# A minibinder for a bacterial carboxymuconolactone decarboxylase-like protein

The target, a bacterial carboxymuconolactone decarboxylase-like domain-containing protein: MKKKSGLPFSYNRFQEEFPEIEKQYDQLARKCHASGPLNEKTRRLIKLGMAIGSNSEGAIKSHTRRALALGITPKEIRHAVLLGLTTIGFPKMVAALNWAHEALEEGPIKHQRGD

The starting binder, 85 residues long: SQEEKDRRIEELVRQLREFAEENPDQAEMVENAVEKFEDFRAENEGNDEDVAEYADFLTDLLELLGAADEAVDLLFEIVLALRSN

Predicted starting complex, target first:
Amino acid sequence: MKKKSGLPFSYNRFQEEFPEIEKQYDQLARKCHASGPLNEKTRRLIKLGMAIGSNSEGAIKSHTRRALALGITPKEIRHAVLLGLTTIGFPKMVAALNWAHEALEEGPIKHQRGD
Amino acid sequence: SQEEKDRRIEELVRQLREFAEENPDQAEMVENAVEKFEDFRAENEGNDEDVAEYADFLTDLLELLGAADEAVDLLFEIVLALRSN
């Protein structure tokens, strides 16, 4: 008996029910990620912008930490959030700014320390 | 060196598997991502940039699926390691 994930409609269930579709989805995702000329930092900032637009606390914090780990500066991250002022509106922009600040205070991913 | 990079990646994979063992509610999604990563890496030996791009997609997939920050962050460390010089 397969164990189910704890999610309401999990990726594993999707993969089990529609294996040929999942296979094509995986190949499409690989192509989307690799197909253009945008460098890694640019792609990360765009994905942070998408998270800001969705106004999801978890996504904004996660993308902020990953951006910081890539060497994107706090000033650049705050600027990406500020660009939301005229596209998603002031209340959502301020919420995103607060969440980004919380992630900046927590710092980058630290799995190895140098001296 | 490539040997140091490979050892770091293997250690990060081990930490992901340990996380999955410690967090059964996330184990299937994390193990699925690890399996996809390892399969792709084996199929693309010597092409760390392509492997890093795929691992980057897998980090986005885990985040989208609601994986804990630790799992997302560990997989992203693999992306960083693959791109290090």
């Amino acid at each position: 008996m397969k164990k189910k994930s704890g999610l309401p409609f999990s990726y594993n269930r999707f993969q089990e029910e529609f294996p040929e579709i999942e296979k094509q989805y995986d190949q499409l995702a690989r192509k989307c990620h690799a197909s253009g000329p945008l460098n890694e930092k640019t792609r990360r900032l765009i994905k942070l912008g998408m998270a800001i637009g969705s106004n999801s606390e978890g996504a904004i914090k996660s993308h902020t930490r990953r951006a910081l780990a890539l060497g994107i500066t706090p000033k650049e991250i705050r600027h990406a959030v500020l660009l939301g002022l005229t596209t998603i509106g002031f209340p959502k922009m301020v919420a995103a700014l607060n969440w980004a600040h919380e992630a900046l205070e927590e710092g980058p991913i630290k799995h190895q320390r140098g001296d | 060196s490539q040997e140091e990079k490979d050892r770091r990646i293997e250690e990060l994979v081990r930490q992901l598997r340990e996380f999955a063992e410690e967090n059964p509610d996330q184990a299937e999604m994390v193990e699925n991502a690890v399996e996809k990563f390892e399969d792709f890496r084996a199929e693309n030996e010597g092409n760390d940039e392509d492997v890093a791009e795929y691992a980057d997609f897998l980090t986005d997939l885990l985040e989208l699926l609601g994986a804990a920050d630790e799992a997302v962050d560990l997989l992203f460390e693999i992306v960083l390691a693959l791109r290090s010089n």

The site lies mostly on the target's helices. It includes basic residues (R30, R43, R44, K47, R65, R66), acidic ones (E22, D26, E40), rings (Y11, Y25, H33) and nonpolar side chains (A59, A69, L70), along with I109 from a loop.

All structures and binding outcomes here are computed estimates, and none has been measured. Each step changes the binder and compares it with the reference, the best design so far. The first reference is the starting binder, which has no reliably predicted position on the target.

## Binder helices 2 to 4

Would E28P be likely to compromise the binder's hold on the target? Probably not, as the predicted hold stays about the same. The proline, in binder helix 2, makes a backbone hydrogen bond to target N12, whereas the glutamate had no dependable placement. That contact brings no clear benefit, and E28 stays.

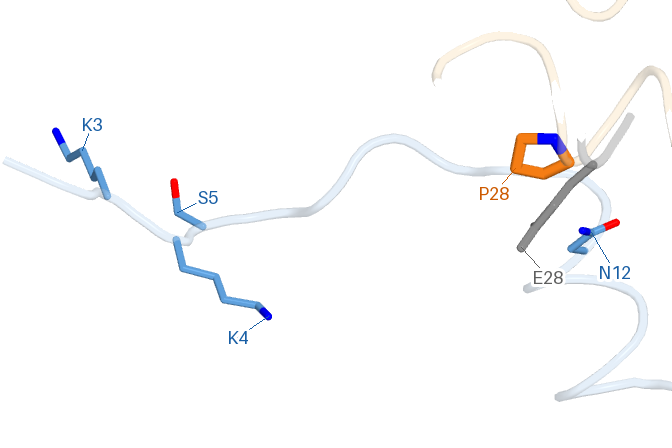
E28P beside target K3, K4, S5 and N12, with the old side chain gray, the new one orange and target residues blue. These views use one predicted model apiece and draw its polar contacts as dashes; only those that persist from model to model count as bonds in the text.

Is V72A a favourable change for binding? No, it is predicted to be unfavourable, and V72 stays. Alanine removes two methyl groups from this position in helix 4. Neither version docks convincingly, so contacts cannot explain the decline.

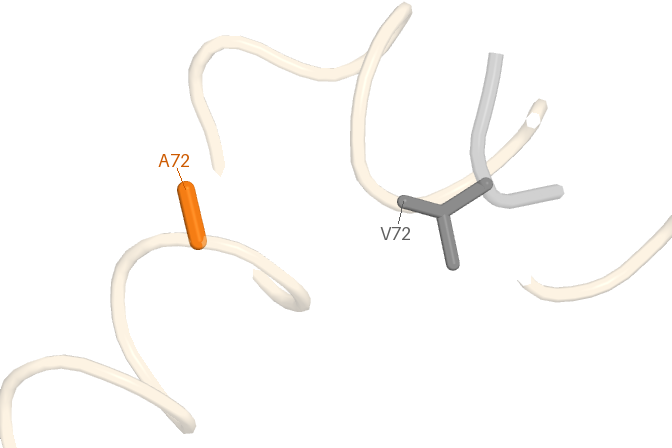
V72A, with the old binder laid onto the new pose and no target residue close enough to draw.

Is L61R worth making? Probably, yes: a gain in binding is predicted. The binder now takes a definite pose, with the helix 3 arginine lying against target Y11 and hydrogen bonding to it. A long side chain with a polar tip plausibly suits a tyrosine, which offers both a ring and a hydroxyl. L61R becomes the reference.

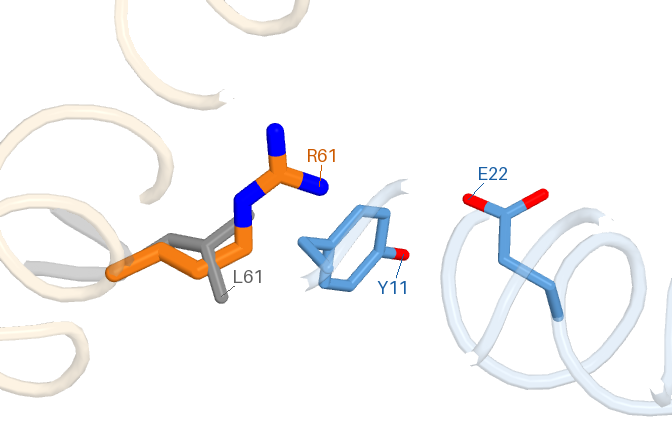
L61R with target Y11 and E22.

## The face of helix 4 and the acids of helix 3

Does E77I/L80M give the target a stronger partner? No, the prediction is an equivalent one. In helix 4, E77 only grazes target H111, while isoleucine rests against both I109 and H111. Methionine settles on target A69, where L80 just brushed A69 and L70. Binder D60 also gains a salt bridge to target R44, but binder L74 loses its contact with H111. The added packing yields no net gain, and neither change is kept.

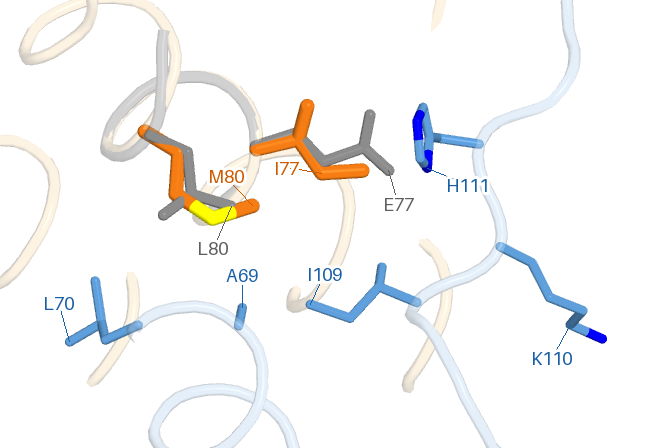
E77I/L80M with target A69, L70, I109, K110 and H111.

Weaker or stronger: the binder with E63R? Much weaker, by prediction. E63, in helix 3, lies against target G58 and A59 and hydrogen bonds to the backbone of A59. With arginine, the binder has no dependable pose. Arginine cannot replace a carboxylate as a hydrogen bond acceptor, and it may also be repelled by target R65 and R66. E63 stays.

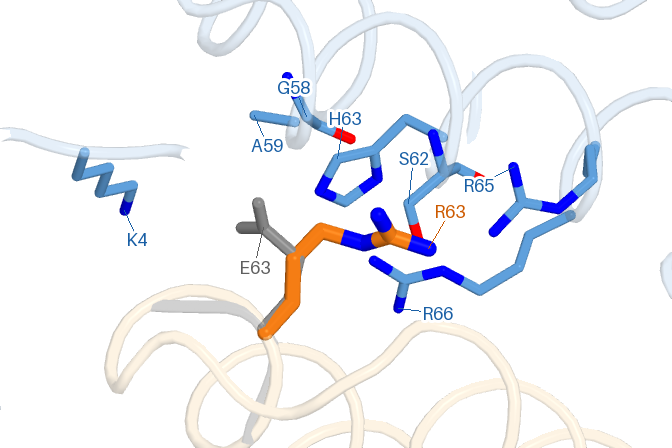
E63R, with the variant laid onto the earlier design's pose, near target K4, G58, A59, S62, H63, R65 and R66.

Would E53D/R61L set this binder back? No, its predicted binding more or less stands still. E53, in helix 3, hydrogen bonds to target H33 and forms a salt bridge with R43, whereas the shorter aspartate only leans on H33. Leucine at 61 keeps the packing on target Y11 without the hydrogen bond, and binder F76 moves from target L70 to A69. Arginine at 61 is therefore dispensable in this combination, though the two changes may offset each other. The reference is unchanged.

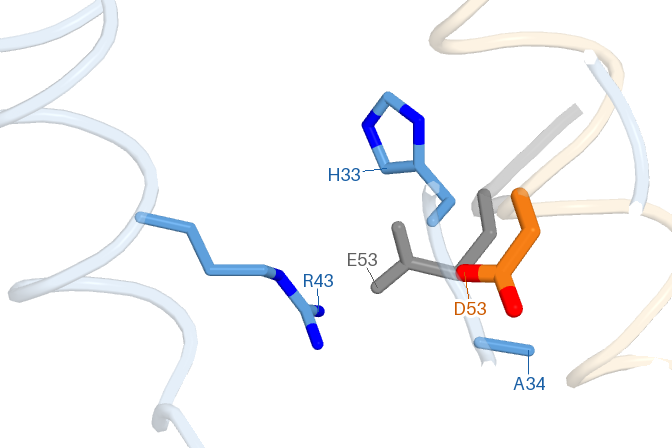
E53D with target H33, A34 and R43.

Is F76I likely to loosen the binder's hold? Yes, the predicted hold weakens greatly. The phenylalanine in helix 4 covers target R66 and L70, and with isoleucine the binder can no longer be placed with confidence. A broad, flat ring can lie along an arginine and still reach a neighbouring leucine, which a smaller branched side chain probably cannot do. F76 stays.

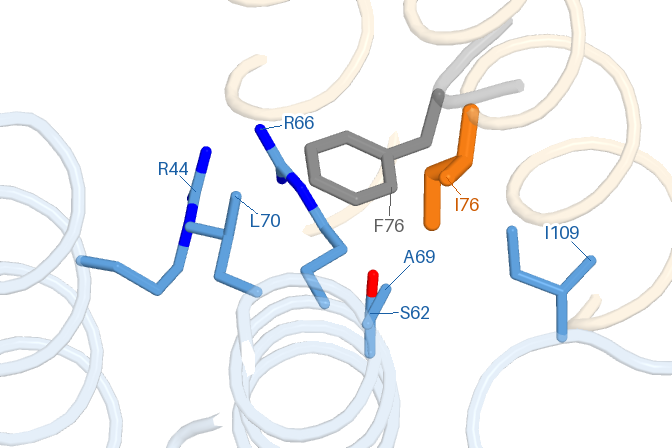
F76I with target R44, S62, R66, A69, L70 and I109.

Does L74T favour binding? It is predicted to be neutral. L74, in helix 4, touches target H111, while the smaller, more polar threonine makes no lasting contact. That bit of packing seems to contribute little, and the reference keeps its leucine.

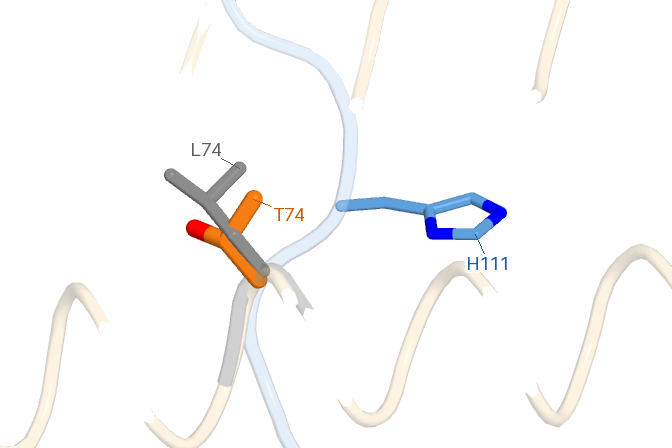
L74T with target H111.

Is there anything to gain from E53Q/R61G? Probably not, since binding is predicted to fall. The pose becomes uncertain, leaving no assurance of the bonds from E53 to target H33 and R43 or from R61 to Y11. Glutamine lacks the charge for a salt bridge, while glycine has no side chain to pack and tends to destabilise a helix. Either could be responsible, and both are dropped.

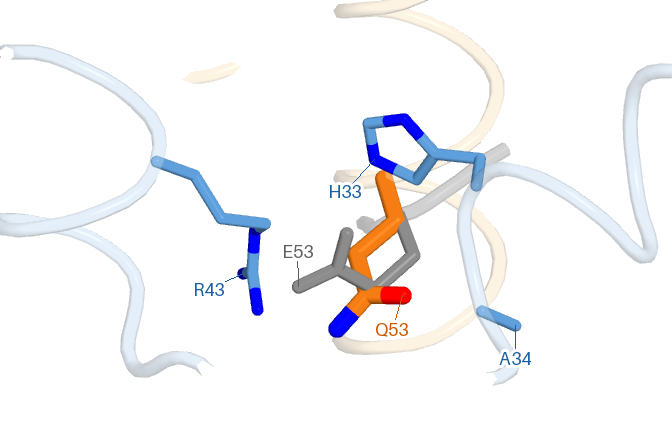
E53Q with target H33, A34 and R43.

## The surface facing the target's arginines

Does the target get a stronger partner from E53D/T59S? Yes, a stronger one is predicted. This time D53 rests on target H33 and keeps the salt bridge to R43, though the glutamate's hydrogen bond to H33 is gone. Also in helix 3, S59 hydrogen bonds to target R66, where threonine only packed.

Binder D56 now touches target H33, and binder D60 and R61 form salt bridges with target R44 and D26 respectively. A hydrogen bond from binder Q15 to target H111 is lost. Better charge pairing along the helix may explain the gain, but neither change is tested alone. The pair enters the reference.

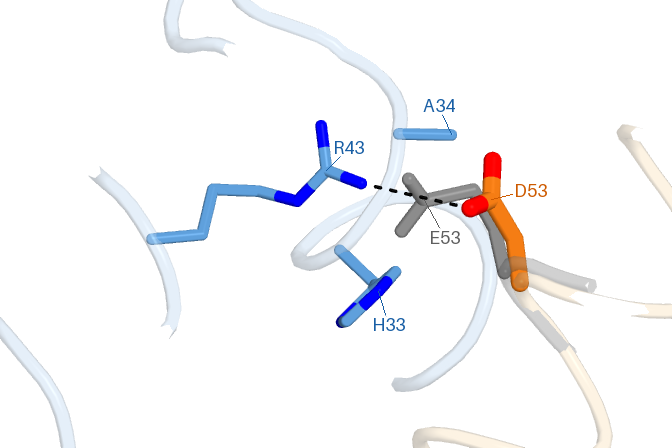
E53D with target H33, A34 and R43.

Does F76L make the binder weaker or stronger? It is predicted to make it far weaker. F76 now spans target R66, A69 and L70, and the leucine variant has no trustworthy pose. Leucine and isoleucine are both hydrophobic, so their shared result suggests that the ring's size and shape matter. F76 is retained.

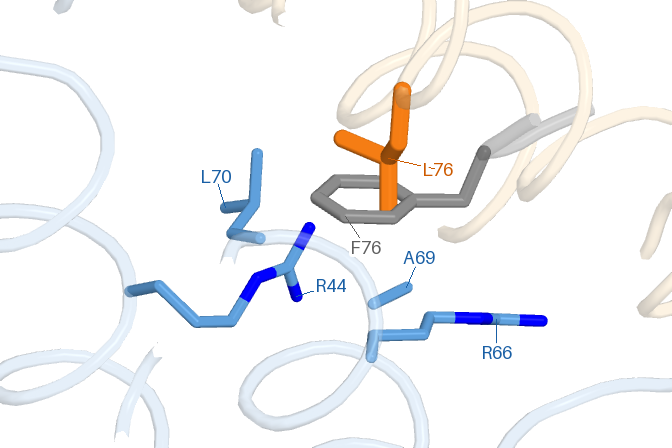
F76L with target R44, R66, A69 and L70.

Would K36Q/E63S be a move backward? Yes, predicted binding worsens sharply. In the reference, K36 of helix 2 forms a salt bridge with target E22, and E63 touches target A59 and bonds to its backbone. The variant removes both charges and no longer docks reliably. Serine may be too short to reach that backbone, which would fit a need for glutamate at 63, but losing the lysine could also contribute. Neither change is kept.

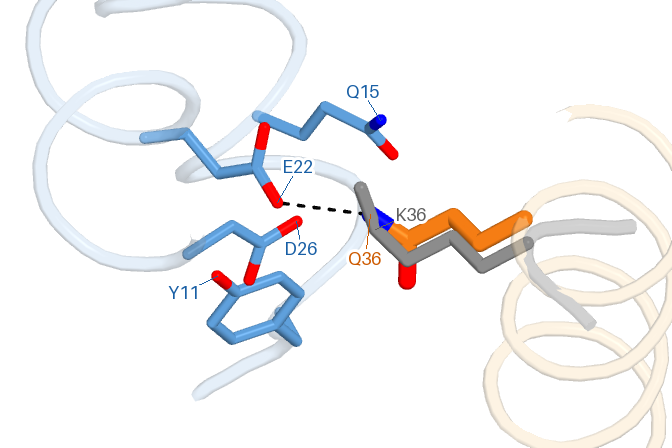
K36Q with target Y11, Q15, E22 and D26.

Might Q26E/L64E/V72I compromise the hold on the target? That is unlikely, as the hold is predicted to tighten. Binder position 26, in helix 2, makes no lasting contact either way. In helix 3, L64 had none either, but glutamate reaches target K47 in a salt bridge. I72 lies against target R66, as valine did.

The pose also shifts. Binder D53 gains a hydrogen bond to target H33, D56 a salt bridge to R43, and F57 a contact with R30. Binder N32 and Y54 lose their hydrogen bonds to target Q15 and D26, and R61 leaves Y11. Another acid facing this basic surface is a plausible help, but the credit cannot be divided. All three changes are carried forward.

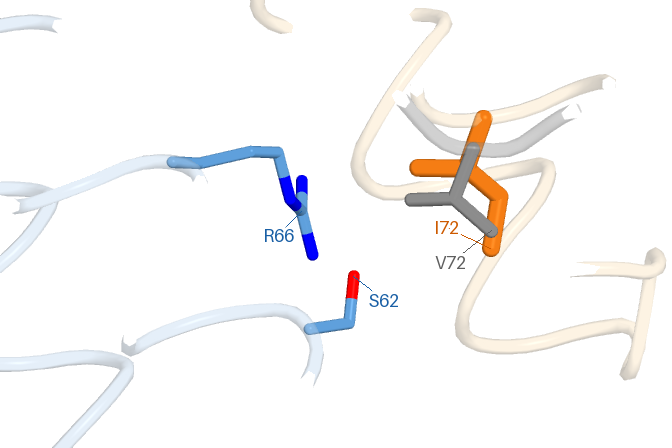
V72I with target S62 and R66.

## Along helices 3 and 4

Is D53G/E77A favourable for binding? No, the prediction is unfavourable. Glycine keeps the backbone hydrogen bond to target H33 but loses the aspartate's side-chain bonds to H33 and R43. Binder D56 loses its salt bridge to R43 as well. Alanine at 77 touches target H111, where glutamate touched I109.

New contacts from binder Q15, F57 and D60 to target Q112, D26 and K47, respectively, do not compensate. Losing the charge pairs with R43 is a likely cause, though E77A may share in it. The reference stands.

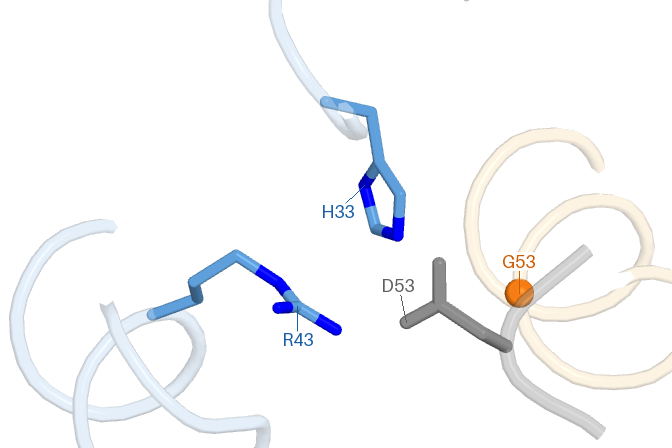
D53G with target H33 and R43.

Is L80Q worth adopting? Not for binding, where no real difference is expected. Glutamine keeps the leucine's packing on target A69 and adds a hydrogen bond to its backbone. Together with the earlier methionine, this suggests a tolerant position in helix 4. L80 stays.

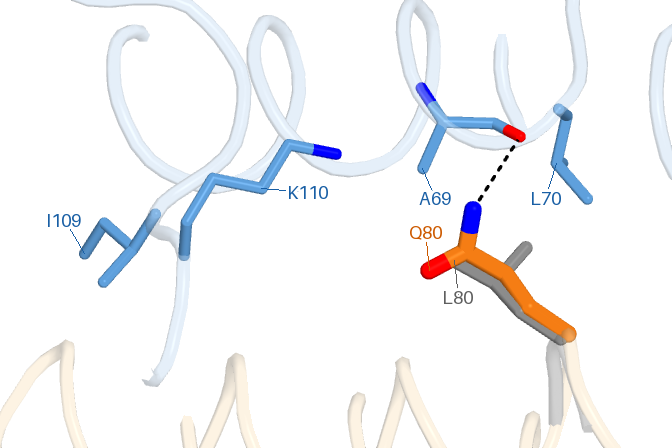
L80Q with target A69, L70, I109 and K110.

Does L58R offer the target a stronger partner? Yes, the computed binding is stronger. L58, in helix 3, has no lasting target contact, while arginine reaches target D26 in a salt bridge. Binder D53 gains a salt bridge to target R30, and binder E64 now rests on target Y25 and hydrogen bonds to it. Binder F40 loses its contact with R30. The gain probably comes from matching an acidic spot with a long basic side chain, helped by these adjustments. L58R is kept.

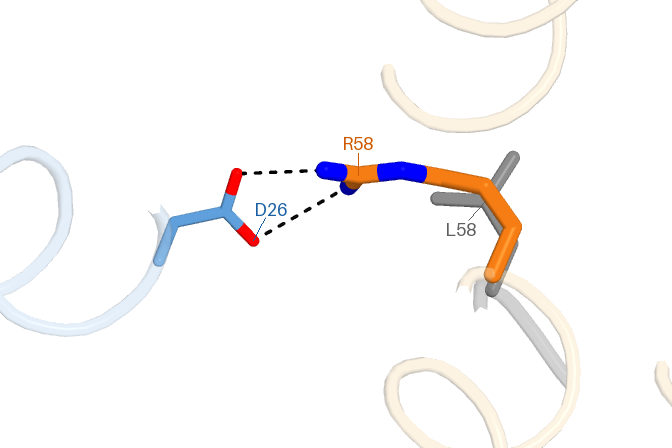
L58R with target D26.

## The whole interface

The best design carries Q26E/E53D/L58R/T59S/L61R/L64E/V72I. It is predicted to bind far better than the start, with a confidently modelled interface.

Its sequence: SQEEKDRRIEELVRQLREFAEENPDEAEMVENAVEKFEDFRAENEGNDEDVADYADFRSDRLEELGAADEAIDLLFEIVLALRSN

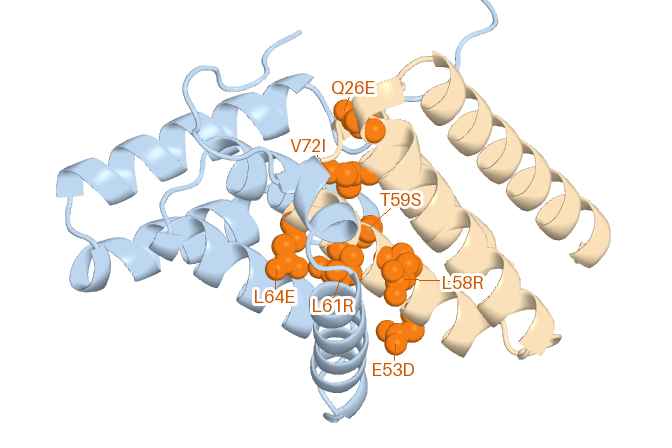
The final complex, with the target pale blue, the binder pale orange and side chains that differ from the start shown as orange spheres.

The predictions favour a helix 3 whose charges complement the target's. Binder D53, D56 and D60 face the basic patch of target R30, R43, R44, K47 and R66, with S59 also bonding to R66. Binder R58 and R61, joined by K36 from helix 2, meet the acidic patch of target D26 and E22. Binder F57 covers target A29, R30 and H33, E64 bonds to target Y25, and E63 sits against target A59.

On helix 4, the predictions favour an aromatic ring at 76, spanning target R66, A69, L70 and I109. Beside it, binder I72 rests on R66, while D73 and R83 pair with target R65 and E40. Positions 74 and 80 appear more forgiving. Like charges remain close between binder E28 and target E16, and between binder D56 and target E40.

The clearest things to avoid, on these predictions, are an aliphatic replacement for F76 and a charge reversal at 63. Alanine at 72 also fares worse, as do the combinations that remove the acid at 53 or 63 or put glycine at 61.